The target is a DUF4286 family protein from a Flavobacteriales bacterium.

Target sequence: MIVYNVSCSVDKSIIKDWLKWIIENHIPEILSCSRFIEAKIYRVVSSKENDITYAIAYKCHNIKDLHHYQANFALDLQKKHLDKFGEKVFCFRTVLEEINIKK

Starting minibinder sequence: GKYRVVINEFNFVNYPPFRSLSEEELEELAEQAAKLIEEQRKSFGPITLYFKGKLIQLNYYVRKEGDEYIARILEAFVVD

Modelled complex:
């Protein structure tokens, strides 16, 4: 399994609006056009009050499914996010391979 | 002065073609990408470039930081 992880540092002034839009509009739109099979959102636990970061993990079966999203949909969806929130959100992307843990 | 773009972070390197790049190769890629972004004169978009025999797309945005223009790479992948 491949996880496309998007970590977003979010300005305090827009957290409520950003979370609402991310959960209700952006994540659903990404899931509807892509081959991602699930999405999970996490808040990064930090001792710093100004360090407000969320991680959005999109899971797909293989790297080809991620490439399909990147080649066909990512640019337009990234523009929508940037147009709405501008520089008040900074996102960092990583690609992870799920390692099976066996007992 | 002149419109000059700097890329000072490559945070997308978990993908195999980028993961194998040396620090020097990443700096070279950043310089080439920054020049293309400067020539486009846009605050958002894709650029494509050949690097080490691969056609690469970078999705970027530009912000002004003091007297500098910083390009942030939103996404990077091999097109071919």
């Amino acid at each position: 399994m491949i996880v496309y992880n998007v970590s977003c540092s979010v300005d305090k002034s827009i957290i409520k609006d950003w979370l609402k839009w991310i959960i209700e509009n952006h994540i659903p739109e990404i899931l509807s056009c892509s081959r991602f099979i699930e999405a999970k959102i996490y808040r990064v636990v930090s001792s710093k009050e100004n360090d407000i970061t969320y991680a959005i993990a999109y899971k797909c079966h293989n790297i080809k499914d991620l490439h399909h999203y990147q080649a066909n949909f990512a640019l337009d969806l990234q523009k929508k996010h940037l147009d709405k929130f501008g520089e008040k959100v900074f996102c960092f992307r990583t690609v992870l391979e799920e390692i099976n843990i066996k007992k | 002065g002149k419109y000059r773009v700097v890329i000072n972070e490559f945070n997308f390197v978990n993908y195999p073609p980028f993961r194998s790049l040396s620090e020097e190769e990443l700096e070279e890629l950043a310089e080439q990408a920054a020049k293309l972004i400067e020539e486009q004169r846009k605050s958002f978009g894709p650029i494509t470039l050949y690097f080490k025999g691969k056609l690469i797309q970078l999705n970027y945005y530009v912000r002004k930081e003091g007297d500098e223009y910083i390009a942030r790479i939103l996404e990077a992948f091999v097109v071919d």

Every structure and binding outcome here is a prediction, with no experimental measurement behind it.

Problem: Binder N14, in a loop, grazes target T94 and V95. On strand 4, L74 packs on target Q78 and makes a backbone hydrogen bond to R93, while E75 hydrogen-bonds to target Y4, Q70 and Q78. Is the predicted effect of N14→H + L74→E + E75→L on affinity positive, negative, or null?

Solution: Strongly negative, with no reliable pose. Leucine cannot supply the glutamate's side-chain hydrogen bonds, a likely cost, though all three mutations may contribute.

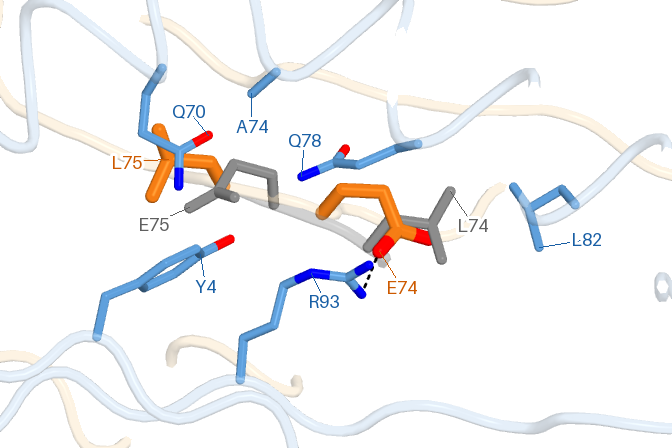
E75→L and L74→E near target Y4, Q70, Q78 and R93, with old side chains gray, new ones orange and target residues blue. Dashes in these pictures mark polar contacts in a single prediction; a bond that most other predictions lack is treated as absent in the text.

Problem: Binder V5, on strand 1, has no lasting contact with the target. Predict the outcome of V5→A on complex formation.

Solution: Complex formation is predicted to be favoured, and this variant becomes the parent. Alanine makes no lasting contact either, so the contacts do not explain the gain.

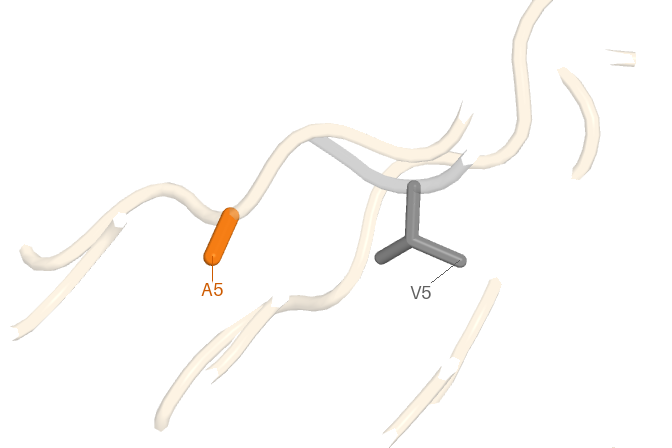
V5→A, with the old binder laid onto the new pose and no target residue close enough to draw.

Problem: Binder loop residue N8 brushes target F92, and F77 on strand 4 rests against target Q70 and A71. Does N8→I + F77→L leave the target bound more firmly in the model than the parent does?

Solution: No, much less firmly, and the parent stays. Both new residues keep the same neighbours. Leucine may fit less well than a broad aromatic ring, but the contacts reveal no cause.

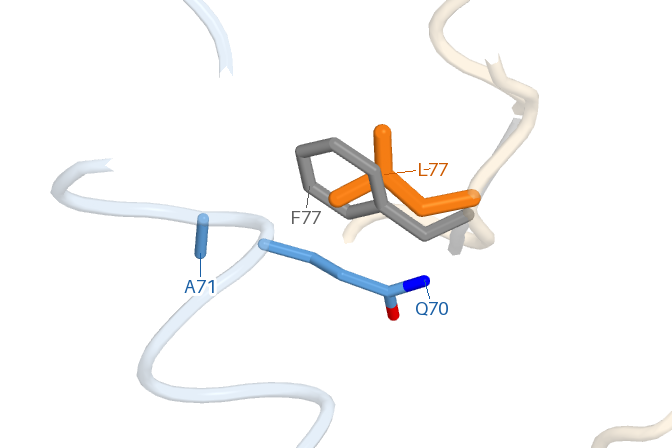
F77→L beside target Q70 and A71.

Problem: Binder E9 hydrogen-bonds backbone to backbone with target R93. N59, on strand 3, packs on target L75 and hydrogen-bonds to Q78, also a partner of binder E75. Does E9→V + N59→Y + E75→Y reduce the binder's predicted affinity?

Solution: Yes, it seems to fall sharply, and no dependable pose emerges. Two bulky rings probably disrupt the polar network around target Q78.

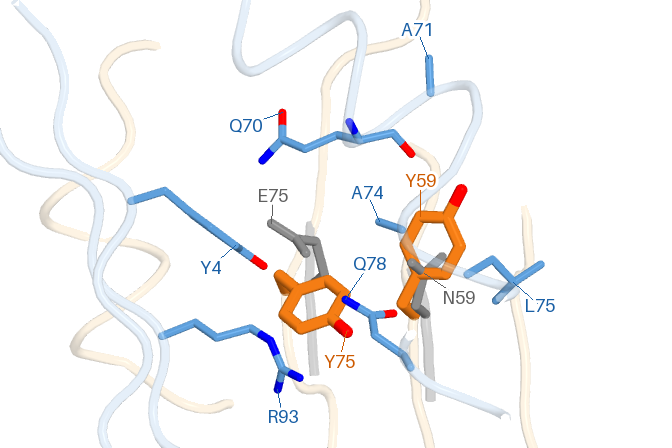
E75→Y and N59→Y, laid onto the parent's pose, near target Y4, Q70, L75 and Q78.

Problem: Binder loop residue Y15 hydrogen-bonds to target H67 and Q70 and packs on V95. Binder N8 skims target F92, and N59 meets target L75 and Q78. What verdict would you give N8→V + Y15→H + N59→S for binding?

Solution: Very unfavourable; predicted binding drops and the pose is uncertain. Serine and histidine may be too short to reach the former partners, though neither is tested alone.

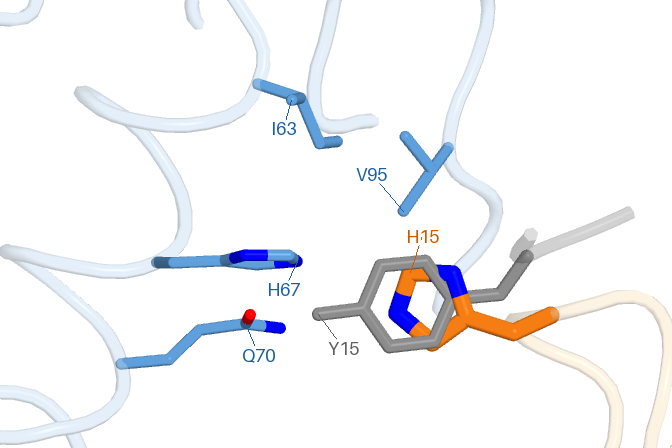
Y15→H near target H67, Q70 and V95.

Problem: Binder E9 and N11 both make backbone hydrogen bonds with target R93. N11 also packs on target F92 and T94, and N14 lightly touches T94 and V95. In the model, does E9→W + N11→Q + N14→Q tighten or loosen the complex?

Solution: It loosens the complex. W9 has no steady contact and Q14 still only grazes. Q11 packs on target F92 and R93 and bonds to the R93 backbone, but the backbone-to-backbone pairing is gone, which may be the cost. Binder F44 also loses target Q78.

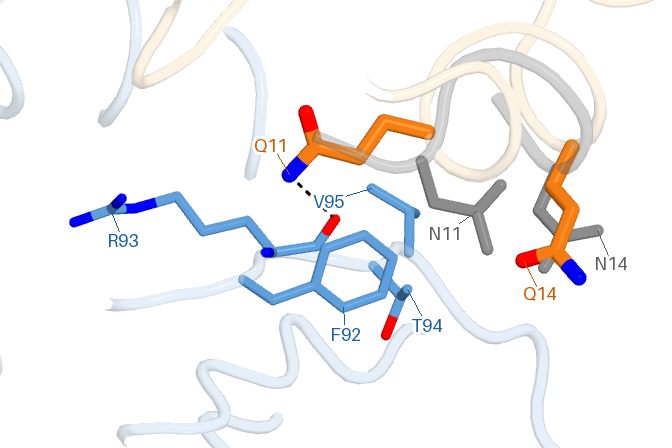
N11→Q and N14→Q along target F92, R93, T94 and V95.

Problem: Binder F10 packs on target R93, Y15 engages target H67, Q70 and V95, and L74 lies against target Q78. Is the predicted effect of F10→Q + Y15→I + L74→I on affinity positive, negative, or null?

Solution: Positive, and this is the new parent. The pose shifts: Q10 packs on target F92, I15 has no steady contact, and I74 keeps Q78 and regains the backbone bond to R93. Target E87 gains a hydrogen bond and packing from binder Y61 and a salt bridge from R72. Binder E75 stops packing on target Q70, and F77 leaves A71.

Isoleucine's branching suits a strand and may steady the backbone bond, but no single mutation can take the credit. Y15's hydrogen bonds are evidently dispensable here.

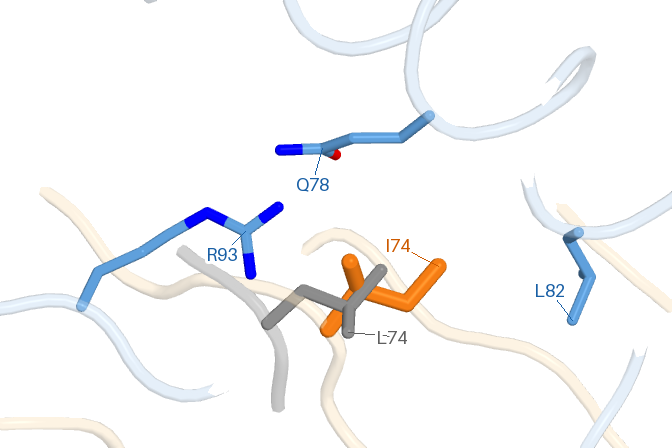
L74→I beside target Q78, L82 and R93.

Problem: Binder Q10 rests on target F92, N14 now packs on target V95 and hydrogen-bonds to its backbone, and N59 holds target L75 and Q78. Predict the outcome of Q10→R + N14→D + N59→A on complex formation.

Solution: Complex formation is predicted to be strongly disfavoured, with no trustworthy pose. Aspartate lacks asparagine's hydrogen-bond donor and alanine has no polar group, so two anchors may go at once.

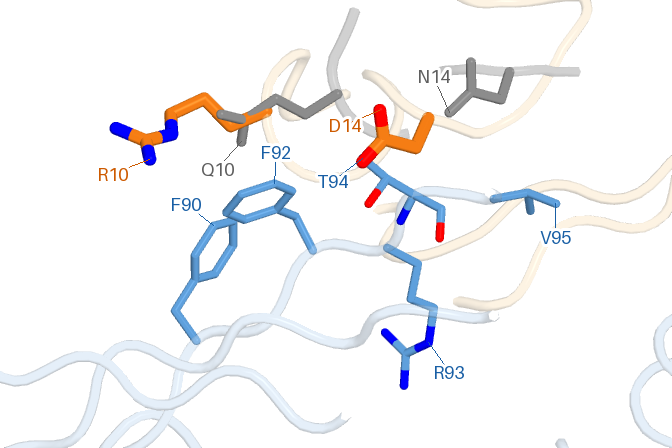
N14→D and Q10→R, laid onto the parent's pose, near target F92, R93, T94 and V95.

Problem: Binder P46, on strand 2, packs on target L75. Binder N14 bonds to the backbone of target V95, and N59 to target Q78. Does N14→T + P46→A + N59→G leave the target bound more firmly in the model?

Solution: No, far less firmly, and the model cannot place the binder with confidence. Both amides are again removed, and glycine may also destabilise strand 3.

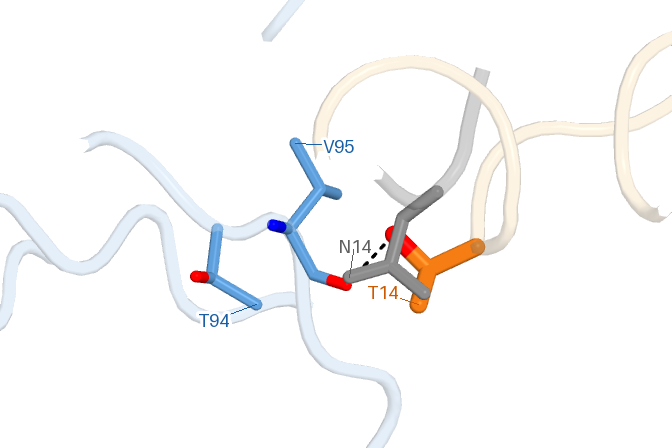
N14→T beside target T94 and V95.

Problem: Binder G45 skims target L75 and P46 packs on it. Binder E75 hydrogen-bonds to target Y4, Q70 and Q78 and packs on Y4 and R93. Does G45→N + P46→W + E75→D reduce predicted affinity?

Solution: Yes, it seems to decrease. N45 and W46 keep the same contacts. D75 retains target Q78 and forms a salt bridge with R93, but loses Y4 and Q70. Being one carbon shorter, aspartate probably cannot span all three partners.

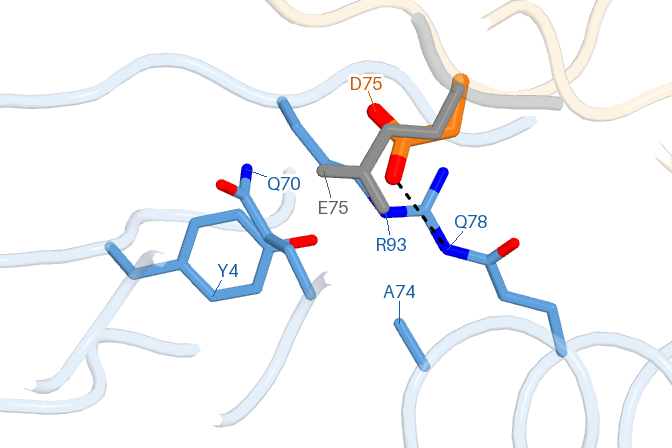
E75→D among target Y4, Q70, Q78 and R93.

Problem: Binder loop residue V13 grazes target R93 and T94, R63 on strand 3 grazes target L82 and E87, and E75 bonds to target Y4, Q70 and Q78. What verdict would you give V13→Q + R63→Y + E75→R?

Solution: Very unfavourable; predicted binding falls and no convincing pose remains. A long positive side chain next to target R93 is a plausible cause, as this site otherwise holds an acid.

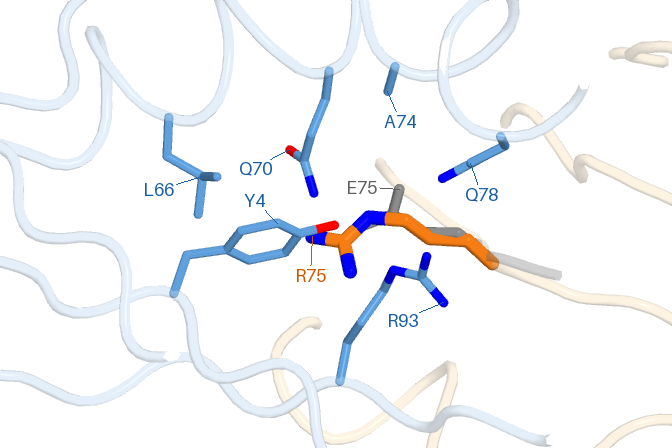
E75→R, laid onto the parent's pose, near target Y4, Q70, Q78 and R93.

Problem: Binder P46 sits against target L75, and binder E75 links target Y4, Q70 and Q78. In the model, does P46→R + E75→Y tighten or loosen the complex?

Solution: It loosens it greatly, leaving no reliable pose. Arginine may suit the leucine surface poorly, but every variant lacking an acid at binder position 75 has lost its pose, which points to the tyrosine.

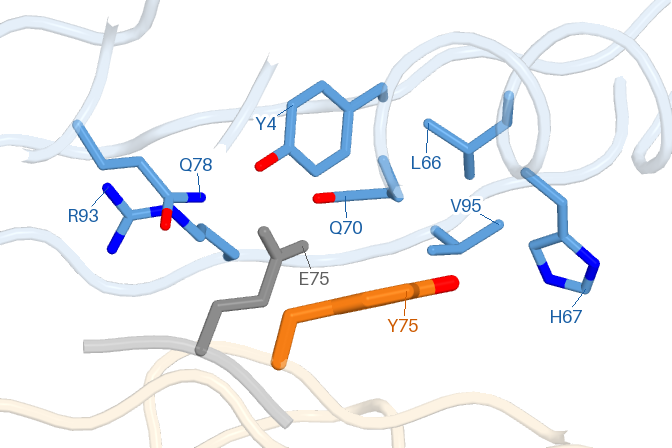
E75→Y near target Y4, Q70, Q78 and R93.

Problem: Binder Q10 packs on target F92, G45 brushes target L75, and R63 brushes target L82 and E87. Is the predicted effect of Q10→P + G45→V + R63→T on affinity positive, negative, or null?

Solution: Strongly negative. P10 and V45 keep their neighbours, while T63 has no steady contact. The pose shifts, binder N59 loses its bond to target Q78, and Y61 lets go of target E87. Proline or valine may constrain the backbone enough to displace these anchors.

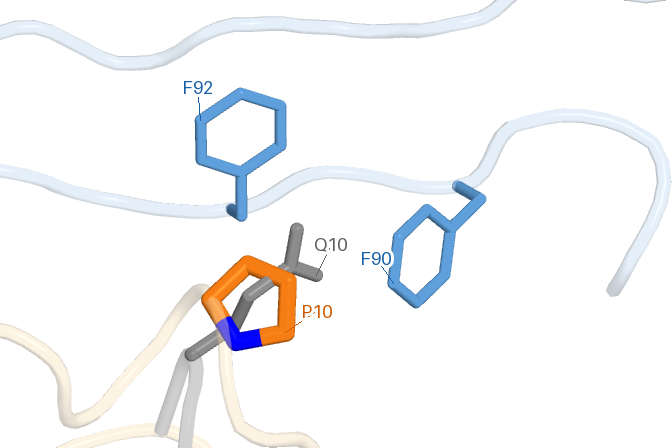
Q10→P near target F90 and F92.

Problem: Binder V13 lightly touches target R93 and T94, and R72, on strand 4, forms a salt bridge with target E87. Predict the outcome of V13→A + R72→S on complex formation.

Solution: Complex formation is predicted to be disfavoured. A13 only skims target V95, and S72 makes no lasting contact. Binder F77 regains target A71, but Y61 loses its hydrogen bond to target E87. The weakened hold on that glutamate probably matters.

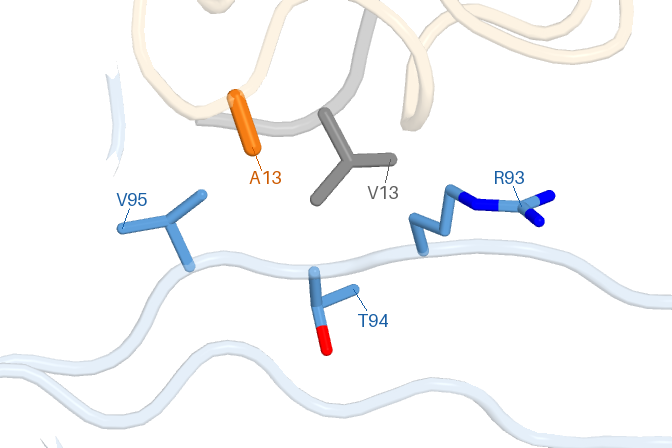
V13→A near target R93, T94 and V95.

Problem: Binder F44, on strand 2, covers target L75, K79 and L82. Binder I74 meets target Q78 and R93, and F77 packs on target Q70. Does F44→M + I74→L + F77→H leave the target bound more firmly in the model?

Solution: No, much less firmly, with no dependable pose. Leucine at 74 is compatible with a pose in earlier parents, so suspicion falls on the phenylalanines, whose flat nonpolar faces likely suit the target's helical surface.

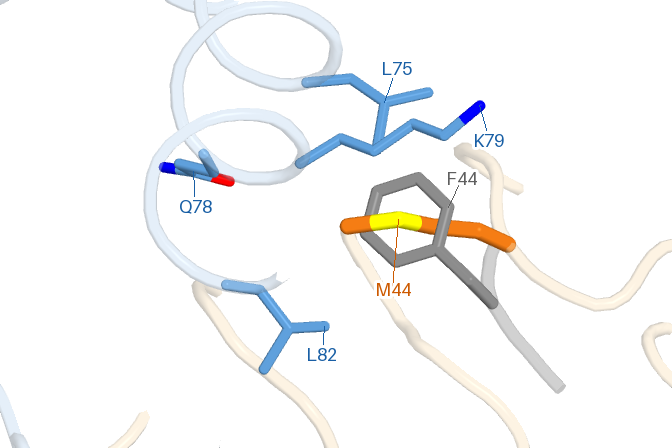
F44→M against target L75, Q78, K79 and L82.

Problem: Binder Q32, in helix 1, has no steady target contact, and P46 packs on target L75. Does Q32→I + P46→A reduce predicted affinity?

Solution: No, it seems to increase, and this variant becomes the parent. I32 has no steady contact and A46 still packs on target L75, so the contacts offer no explanation. Alanine may relax strand 2, or isoleucine may stabilise the fold. Its tolerance here suggests that P46→A was not the main trouble alongside N14→T + N59→G.

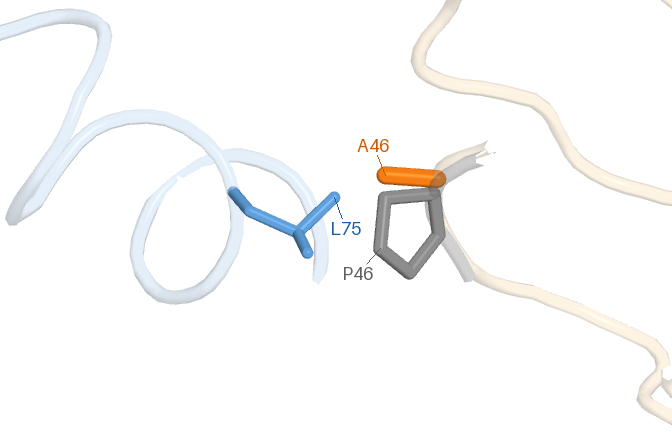
P46→A beside target L75.

Problem: Binder V13 now packs on target F92 and T94, while I74 packs on target Q78 and makes a backbone bond to R93. What verdict would you give V13→S + I74→L?

Solution: Unfavourable; predicted binding goes down. L74 keeps both contacts, but S13 merely grazes target R93 and T94. Binder E75 gains a salt bridge with target R93, while N14 loses its bond to that residue's backbone and F44 loses target Q78. Valine's nonpolar bulk may help seat the loop.

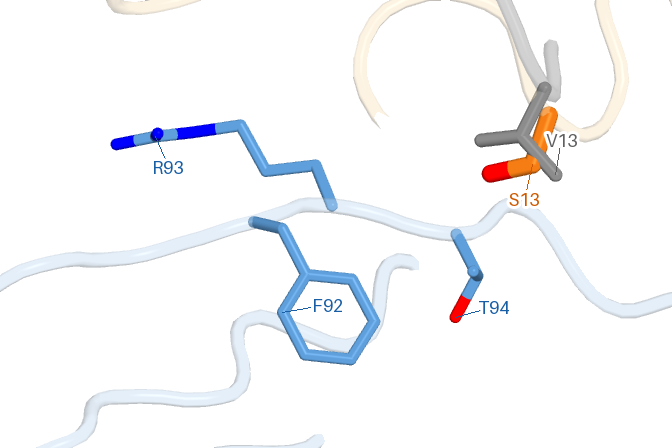
V13→S near target F92, R93 and T94.

The best design carries V5→A + F10→Q + Y15→I + Q32→I + P46→A + L74→I. It is predicted to bind far better than the start, with a confidently modelled interface.

Final sequence: GKYRAVINEQNFVNIPPFRSLSEEELEELAEIAAKLIEEQRKSFGAITLYFKGKLIQLNYYVRKEGDEYIARIIEAFVVD

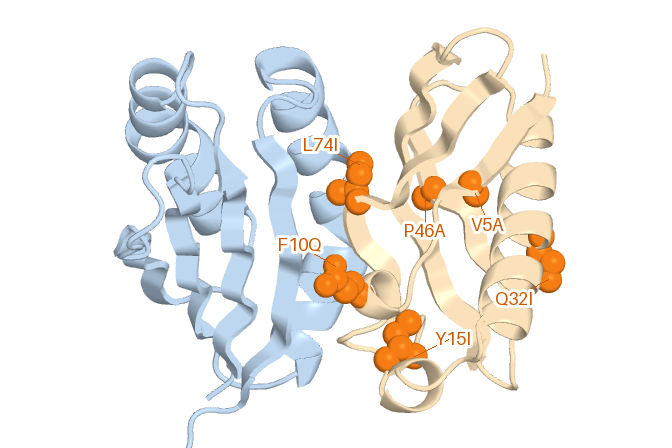
The final complex, with the target pale blue, the binder pale orange and side chains that differ from the start as orange spheres.

The predictions favour a polar centre: glutamate at binder position 75 reaching target Y4, Q70 and Q78, with asparagine at 59 also bonding to Q78. Around it they favour nonpolar packing, with binder F44 over target L75, Q78, K79 and L82, a small A46 on L75, and F77 on Q70.

Along the target's strand, the favoured binder residues are V13 against F92 and T94, N14 bonding to the backbone of R93 and V95, and I74 making a backbone bond to R93. At the edges, binder Y61 holds target L82 and E87, and D80 bonds to target H67. An arginine at 72 also appears worth keeping.

The predictions argue against shortening, enlarging or reversing the charge of binder E75, replacing the amides at 14 and 59, giving up the phenylalanines at 44 and 77, or making position 13 smaller or polar. Each of these warnings rests on combined mutations, so blame at any one position remains an inference.